Some binding sites are remembered for a single side chain, and here it is an arginine near the C-terminal end of the target, on an exposed loop, with a second arginine two residues further on. Both carry positive charge, and both lie beside a greasy strand edge, so a binder has to satisfy charge and hydrophobic surface at once. The target is a TonB C-terminal domain-containing protein from Holophagaceae. In well-studied bacteria, TonB's C-terminal domain contacts outer-membrane transporters and helps to power uptake.

Target sequence: MVGGTGKVMDFDFSQIKVKYQPPAPPYPPLAKIAKIQGTVVVEIVVGPDGVPTSAVAKEGPPQLRPTAEAYAMHWRFEPALVNGTPQYARFKLTMPFRLR

The binder is a nanobody, a single antibody domain that reads its target mainly through three loops, CDR1 to CDR3. Residues are numbered sequentially along each chain.

Starting nanobody: EVQLVESGGGLVQAGDSLRLSCTASGRTISRSVVAWFRQAPGKEREFVSVINLKSGKTDYADSVRGRFSISADSAKNTVYLQMNSLKPEDTAVYYCAVNFGFGDEVYDEAEDYQHWGQGTQVTVSS

The two are predicted to dock like this:
């Protein structure tokens, strides 16, 4: 955590190494009944320890955003390093919600 | 930074076969969802086929089902689209696209994909 706590660095998700991606969440029941589909884009901030500190949906149907935000908070990442020093990392996750 | 490079396009006759490759660099696609889309002149980009490399699940557009086959070689970080029994209406620029980290499912909308290749031209003459 030392050296990374004062600055949030921007990354593309392709630069981020995922340590753990949990199983996809259940489709939100009310959105399923209303047949609401779409892709939620979540902006996530991950601490120097690889643990999410915030997740805020920036795009996507409002009915799907709380589920996407909560799901993003359960991901775990390898620390993002700049010159060997862990940083706070900000990046976007693209989360499709489609009914089959 | 990830790059996707499509290859294998060209000019062929109706009824011929062609295999497209989509090779990723900068990041492994082994836990990713990779799709092929195509765009003919004056038309909207349309879904062709998809594979989830984590789950192995695949899907196809109805217009290509039974003729096209998607597969992957994770060791080469590459996804293939085998196109058999080609028709003039298959003429398009073919794009590969990737979603790096969501779910065990497959997705058929362009908005579901984060990164795109530059495309490869396929032309099928009668």
């Amino acid at each position: 955590m030392v050296g990374g706590t004062g600055k949030v660095m921007d990354f593309d998700f392709s630069q981020i190494k995922v340590k753990y991606q949990p199983p996809a969440p259940p489709y939100p029941p009310l959105a399923k009944i209303a047949k609401i589909q779409g892709t939620v884009v979540v902006e996530i901030v991950v601490g120097p320890d690889g643990v999410p500190t915030s997740a805020v949906a920036k795009e996507g149907p409002p009915q799907l955003r709380p589920t996407a935000e909560a799901y993003a908070m359960h991901w775990r990442f390898e620390p993002a390093l700049v010159n060997g020093t862990p940083q706070y990392a900000r990046f976007k996750l693209t989360m499709p919600f489609r009914l089959r | 930074e990830v790059q996707l490079v499509e290859s294998g396009g060209g000019l062929v006759q109706a009824g011929d076969s062609l295999r497209l490759s989509c090779t990723a660099s900068g990041r492994t696609i082994s836990r990713s969802v990779v799709a092929w889309f195509r765009q003919a002149p004056g038309k909207e980009r349309e879904f062709v086929s998809v594979i989830n490399l984590k789950s192995g699940k695949t899907d196809y557009a109805d217009s290509v089902r039974g003729r096209f086959s998607i597969s992957a070689d994770s060791a080469k970080n590459t996804v293939y689209l085998q196109m058999n029994s080609l028709k003039p209406e298959d003429t398009a620029v073919y794009y590969c696209a990737v979603n790096f980290g969501f779910g065990d499912e497959v997705y058929d909308e362009a908005e579901d994909y984060q990164h795109w290749g530059q495309g490869t031209q396929v032309t099928v003459s009668s």

The arginines are target Arg98 and Arg100. In the starting complex, binder Glu111 and Asp112, both in CDR3, form salt bridges with Arg98. Further along the same loop, binder Phe102 packs against target Tyr71, Met95, Pro96 and Phe97. From CDR1, binder Arg27 reaches the backbone of target Phe13, Ser14 and Ile16.

Structures and binding changes alike are a computational model's predictions, not observations. Each mutant below is compared with the template, meaning the best design so far.

The first mutant carries V33A in CDR1 with N99S and G103F in CDR3. For this variant, predicted affinity for the target falls relative to the template, which stays as it was. Binder Asn99 had been hydrogen-bonding through its side chain to the backbone of target Thr94, Gly103 only brushed Gln21 and Ala24, and Val33 made no steady contact. The model finds no reliable placement for the mutant, so its new contacts cannot be read. One possible reason is that a bulky Phe fits poorly where Gly had been, but the three substitutions cannot be separated.

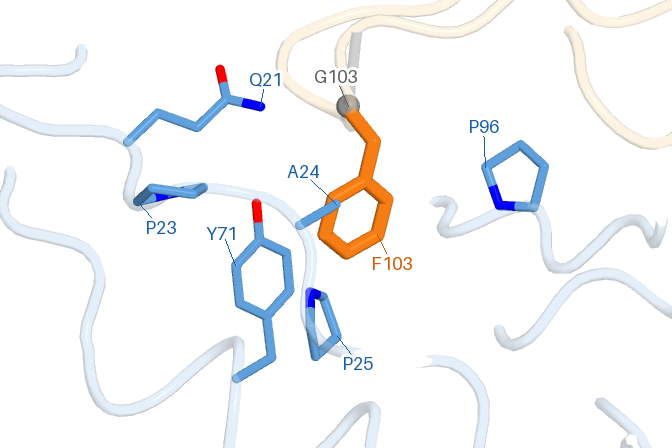
Binder G103F laid onto the earlier design's pose, near target Gln21, Ala24, Pro25 and Tyr71, with the old side chain gray, the new one orange and the target's residues blue. Only one of the repeated predictions is pictured each time, with dashes for its possible hydrogen bonds; a bond that most other predictions lack is treated as absent in the text.

The next mutant combines G103W and A110P, both in CDR3. The binder bearing them is predicted to outperform the template, and it becomes the new one. Where Gly103 had no side chain to offer, Trp103 packs on target Ala24, Pro25 and Tyr71 and hydrogen-bonds to the backbone of Pro96. Binder Phe102 gives up Tyr71, Pro96 and Phe97 but gains Trp75. The broad aromatic surface of Trp plausibly suits this greasy patch. Residue 110 touches nothing before or after, so any share it has in the gain is unknown.

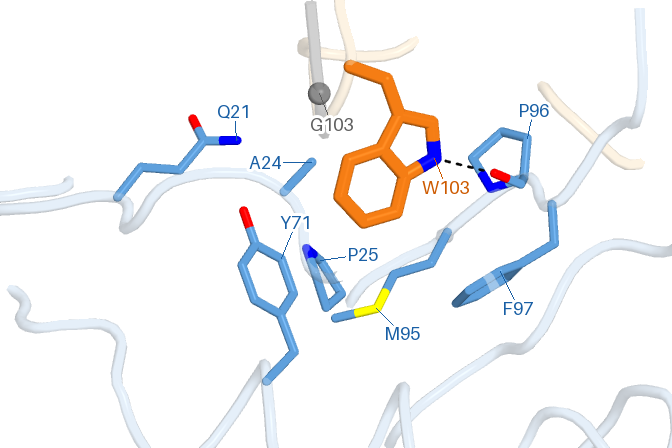
Binder G103W beside target Ala24, Pro25, Tyr71 and Pro96.

Now a single substitution, E111W, in CDR3. Basically, E111W is predicted to push binding sharply downward, and the template stands. Binder Glu111 packs on target Thr39 and forms a salt bridge with Arg98. With Trp in its place the model no longer settles on a dependable complex. The likely reason is charge: neutral Trp cannot replace the salt bridge.

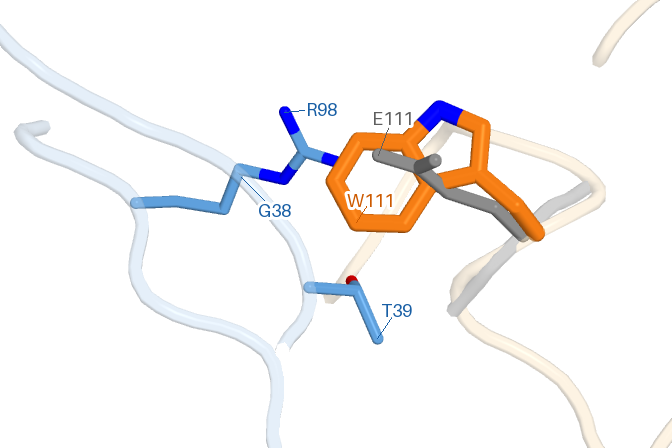
Binder E111W laid onto the earlier design's pose, with target Gly38, Thr39 and Arg98.

Two neighbors in CDR3 change next, E105G and V106Y. For this variant, affinity for the target is predicted to rise relative to the template, and both substitutions are carried forward. Glu105 had no steady target contact, and neither does Gly105. Val106 had offered a backbone hydrogen bond to target Arg100; Tyr106 instead packs on Arg98 and Arg100. Binder Glu109 also gains a salt bridge with Arg100. The added contact with the arginines may explain the gain, though the pair was tested only together.

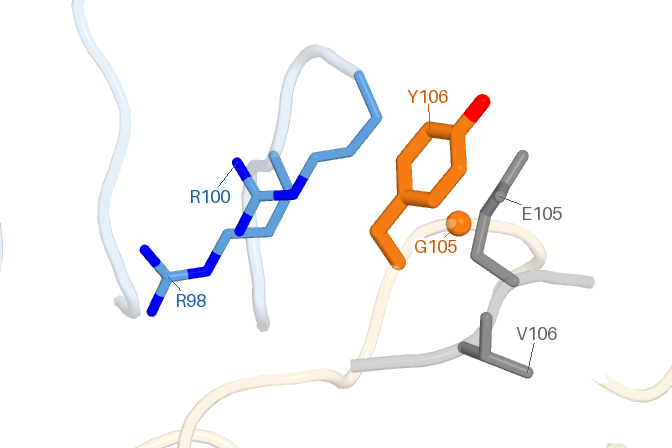
Binder E105G and V106Y beside target Arg98 and Arg100.

The following mutant is Y113A, late in CDR3. The binder bearing Y113A is predicted to underperform the template by a wide margin, so the template is unchanged. Tyr113 makes no steady contact with the target, yet without it the modelled complex loses its definition. Direct contacts do not explain this; the aromatic ring may instead help the loop hold its shape.

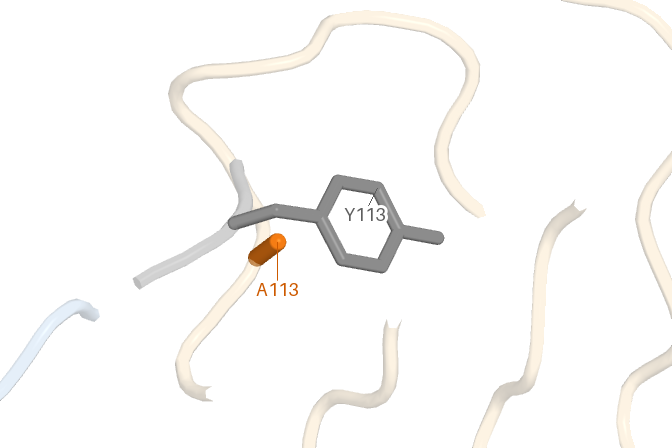
Binder Y113A, with no target residue close enough to be drawn.

Three CDR3 substitutions follow: N99G, G101A and Y106V, the last restoring the starting residue. Basically, this set is predicted to push binding upward, and all three join the template. Gly99 loses the hydrogen bond that Asn99 made to the backbone of target Thr94. Ala101, like Gly101, only grazes Gln21, and Val106 keeps packing on Arg100 but leaves Arg98. Elsewhere, binder Phe100 gains packing on Gln21, while Arg27 loses its contacts with Phe13 and Ser14. With losses and gains so mixed, the contacts do not settle why the set does better.

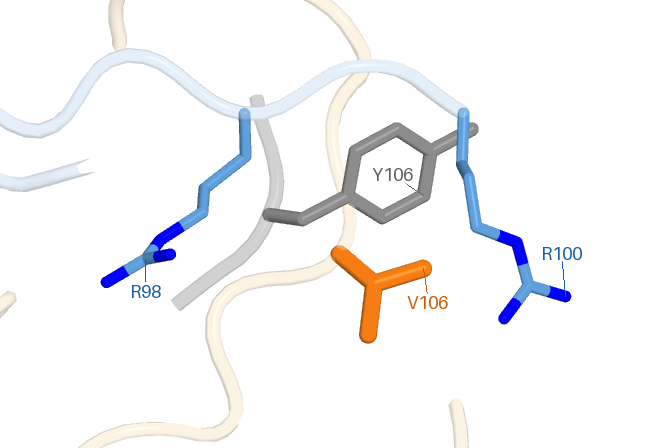
Binder Y106V beside target Arg98 and Arg100.

The next mutant pairs A101Q with V106Y. For this variant, predicted affinity for the target falls far below the template's, and neither substitution is kept. Ala101 had been brushing target Gln21, and Val106 had been packing on Arg100. No trustworthy arrangement emerges for the pair. Tyr106 was part of an earlier template, so it is not always harmful; the larger, polar Gln101 may be the poorer fit, but this mutant cannot prove it.

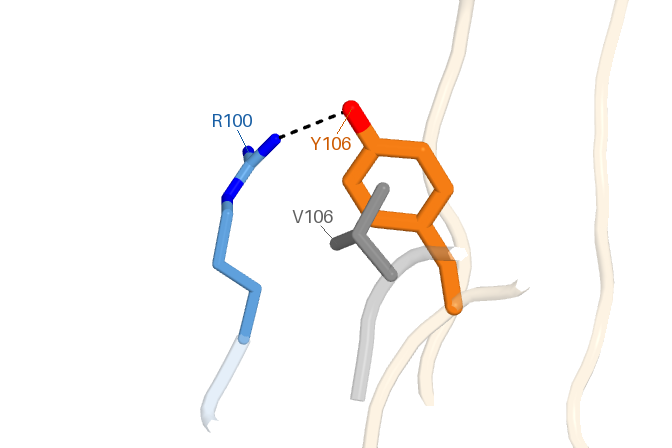
Binder V106Y beside target Arg100.

Position 111 returns, alone, as E111K. The binder bearing E111K is predicted to underperform the template heavily, and the template holds. Lys111 still packs on target Thr39, but the salt bridge with Arg98 is gone. Nearby, binder Glu109 stops packing on Arg98, and Gln114 loses its hydrogen bond to the backbone of Lys92. Charge gives the simplest reading: a positive Lys should repel a positive Arg.

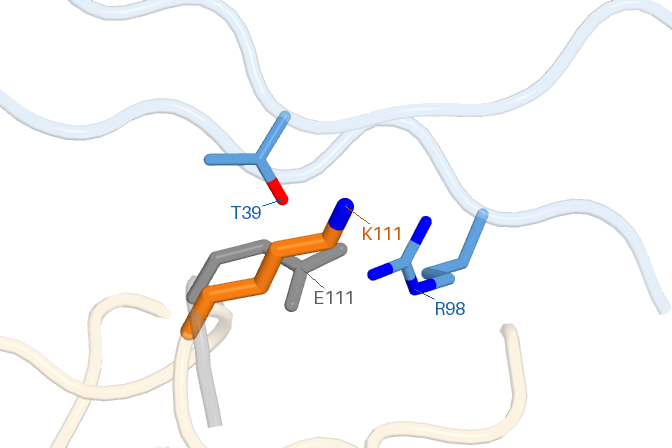
Binder E111K beside target Thr39 and Arg98.

Turn to CDR1 for V34T, again a single substitution. Basically, V34T is predicted to push binding upward, and Thr34 enters the template. Neither Val34 nor Thr34 touches the target steadily, so any benefit must be indirect. In the new complex, binder Asp104 forms a salt bridge with target Arg100, although binder Lys57 now sits near that same arginine with like charge. How a change at position 34 would bring this about is not clear from the contacts.

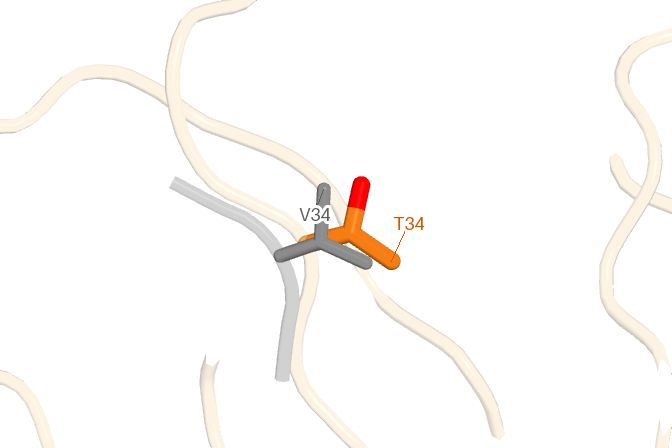
Binder V34T, with no target residue close enough to be drawn.

Next come S30G in CDR1 and E111K in CDR3, together. For this variant, affinity for the target is predicted to fall far relative to the template, which remains in place. Ser30 had packed on target Val18 and hydrogen-bonded to its backbone; Gly30 merely brushes Gln21. Lys111 again lacks the salt bridge with Arg98. The charge reversal probably contributes, as it did when tested alone, while the cost of losing Ser30 cannot be isolated.

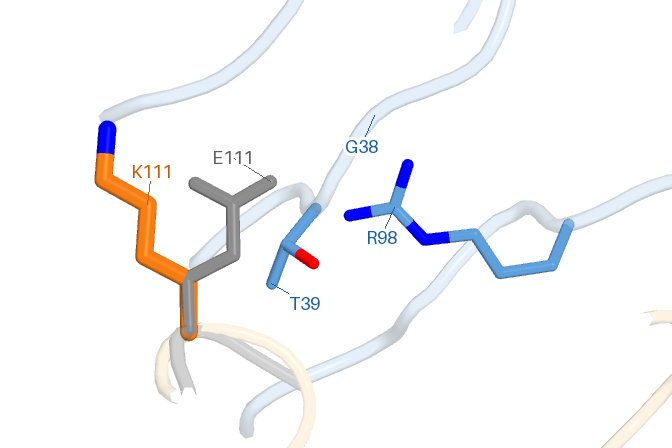
Binder E111K beside target Gly38, Thr39 and Arg98.

This mutant carries F102Y, Y113R and H115Y, all in CDR3. The binder bearing them is predicted to underperform the template by a large margin, and none is adopted. Phe102 had been packing on target Ala24, Tyr71, Trp75, Met95 and Pro96, whereas Tyr113 and His115 made only light contacts. The model cannot place the mutant with confidence. The added hydroxyl of Tyr102 might be unwelcome in such a hydrophobic setting, but the blame cannot be divided among three changes.

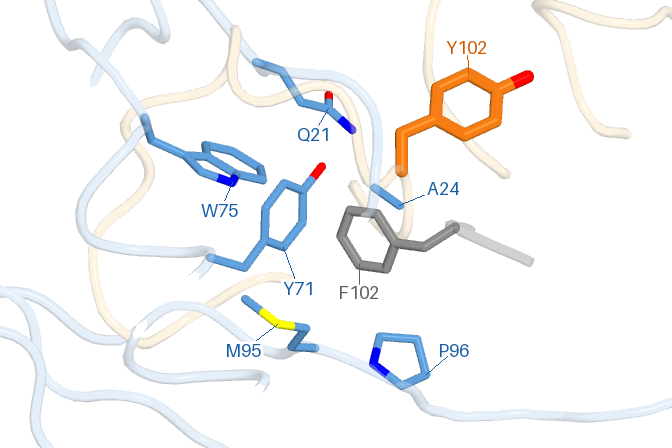
Binder F102Y laid onto the earlier design's pose, among target Ala24, Tyr71, Trp75, Met95 and Pro96.

Consider D104G with Q114E. Basically, this pair is predicted to push binding steeply downward, leaving the template as it was. Asp104 had formed a salt bridge with target Arg100, which Gly104 cannot do. Gln114 had hydrogen-bonded to the backbone of Lys92 and Thr94; Glu114 keeps only the Thr94 bond and no longer packs on Leu93. Loss of the negative charge at 104 is a plausible cause, but the swap at 114 may matter too.

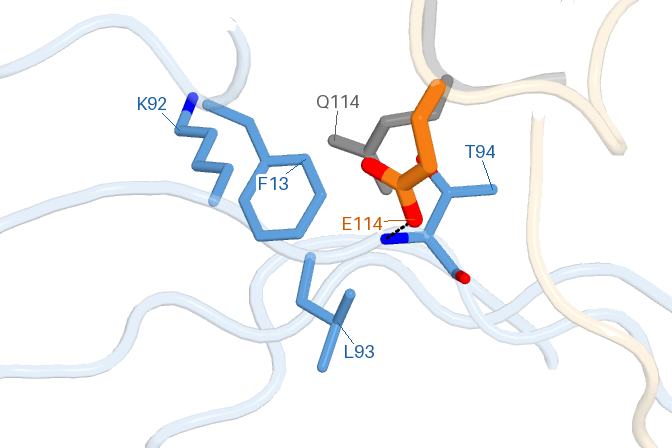
Binder Q114E beside target Phe13, Lys92, Leu93 and Thr94.

Three more CDR3 positions change in the next mutant: G105Y, V106S and Y113N. For this variant, predicted affinity for the target drops far below the template's, and the template is retained. Gly105 and Val106 had lightly touched target Arg98, Leu99 and Arg100, and Tyr113 had brushed Thr94. The prediction yields no convincing bound arrangement. Such slight contacts do not explain so large a drop; losing the aromatic ring at 113 may again disturb the loop, though its effect is not separated here.

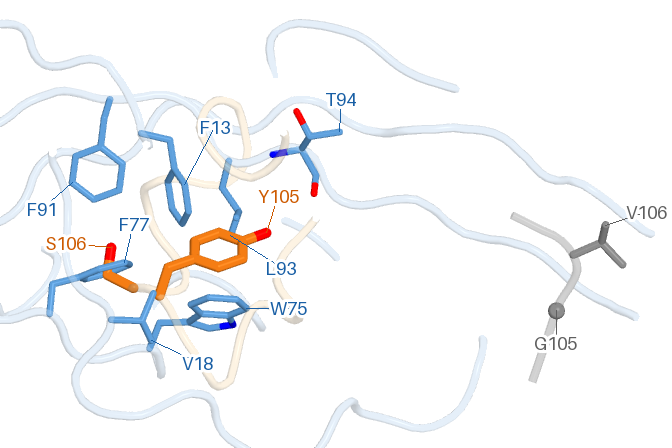
Binder G105Y and V106S laid onto the earlier design's pose, with target Phe13, Val18, Trp75, Leu93 and Thr94 among the residues drawn.

The next mutant makes two seemingly mild swaps, F100L and D112E. The binder bearing both is predicted to underperform the template by far, so neither survives. Phe100 had packed on target Phe13, Gln21, Trp75 and Leu93. Asp112 had hydrogen-bonded to Thr39 and formed a salt bridge with Arg98. The modelled pose is no longer dependable. Leu lacks an aromatic ring, and Glu keeps the charge on a longer side chain; either difference could matter.

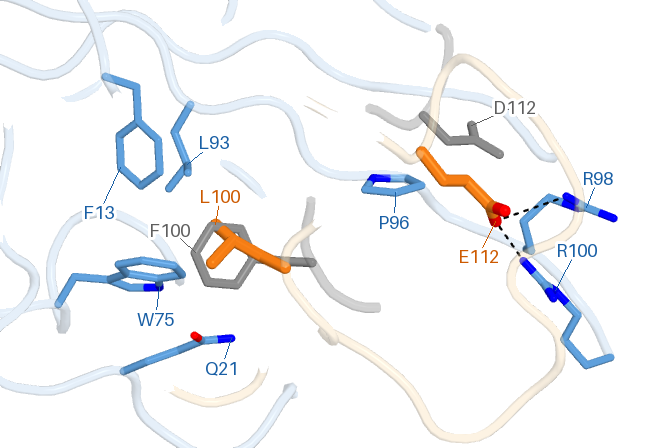
Binder F100L and D112E beside target Phe13, Trp75, Leu93, Pro96 and Arg98.

Position 100 is then tested alone, with F100W. Basically, F100W is predicted to push binding strongly downward, and Phe100 stays in the template. Trp100 keeps every packing partner of Phe100 and even adds target Val18. Meanwhile, the salt bridge between binder Asp104 and target Arg100 disappears. Trp may simply be too large for this spot, but the local contacts alone do not account for the result.

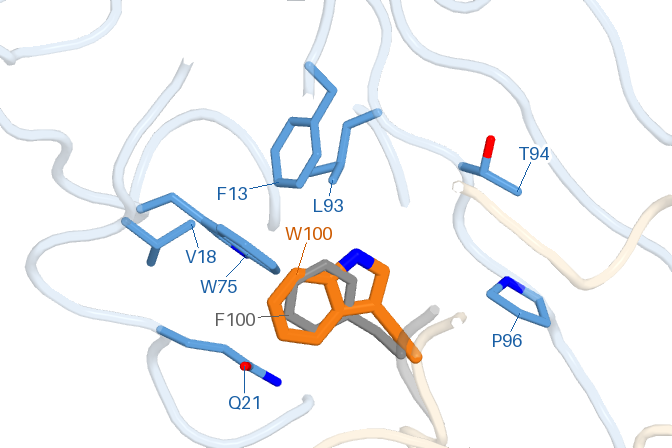
Binder F100W among target Phe13, Val18, Gln21, Trp75 and Leu93.

Here the acidic stretch changes at three places: D104E, E109D and E111N. For this variant, affinity for the target is predicted to fall far relative to the template, which is kept. Glu104 retains negative charge but loses the salt bridge with target Arg100. Asp109 gains one with Arg98, while Asn111 loses its own. Removing the charge at 111 is a likely contributor, in keeping with the other substitutions there, though the three effects remain entangled.

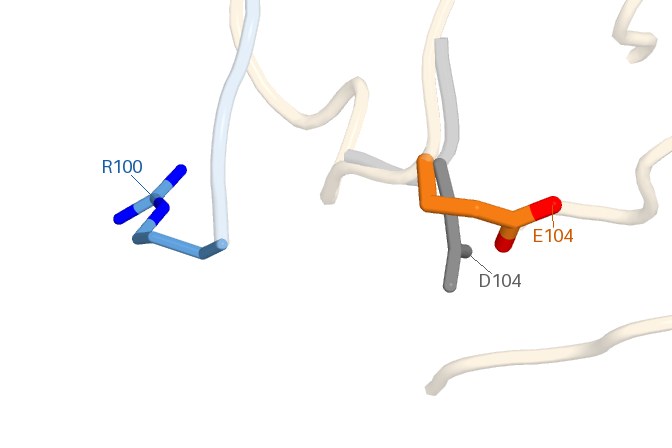
Binder D104E beside target Arg100.

The best design overall is therefore the template that gained V34T. It also carries N99G, G101A, G103W, E105G and A110P, with Val restored at 106.

Best nanobody: EVQLVESGGGLVQAGDSLRLSCTASGRTISRSVTAWFRQAPGKEREFVSVINLKSGKTDYADSVRGRFSISADSAKNTVYLQMNSLKPEDTAVYYCAVGFAFWDGVYDEPEDYQHWGQGTQVTVSS

It is predicted to bind far better than the starting nanobody, and its modelled interface is confident.

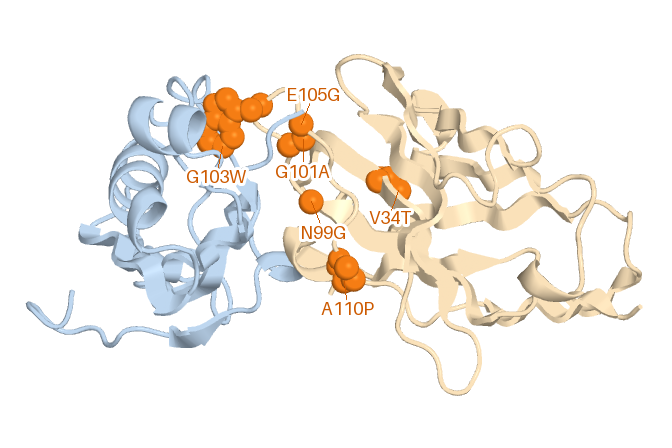
The whole final complex, with the target pale blue, the binder pale orange and the side chains that differ from the start shown as orange spheres.

What does this target want from a binder? The predictions favor acidic side chains facing target Arg98 and Arg100. Binder Glu111 is the clearest case: Trp and Lys each fail there alone, and Lys and Asn fail in company. Asp112 and Asp104 also form salt bridges, and the longer Glu did not help at either position, although it was never tried there by itself. Near these arginines, avoid positive charge and avoid giving up the negative charge at 111.

The hydrophobic surface calls for aromatic residues of the right size. Phe100 fits between target Phe13, Trp75 and Leu93, and the larger Trp is predicted to be much worse. Phe102 covers Tyr71, Trp75 and Met95, and is best left alone. Trp103 lies against Ala24, Pro25 and Phe97; it arrived with A110P, so its own share of the gain is likely but unproven.

Around this core, the predictions favor keeping polar Ser30 and Gln114, which hydrogen-bond to the target's backbone, though neither was tested alone. Small residues at 99, 101 and 105 belong to the best design, but their separate effects are unknown. Finally, keep Tyr113: its loss alone is predicted to be very costly, despite little contact with the target. A residue can matter without touching its partner.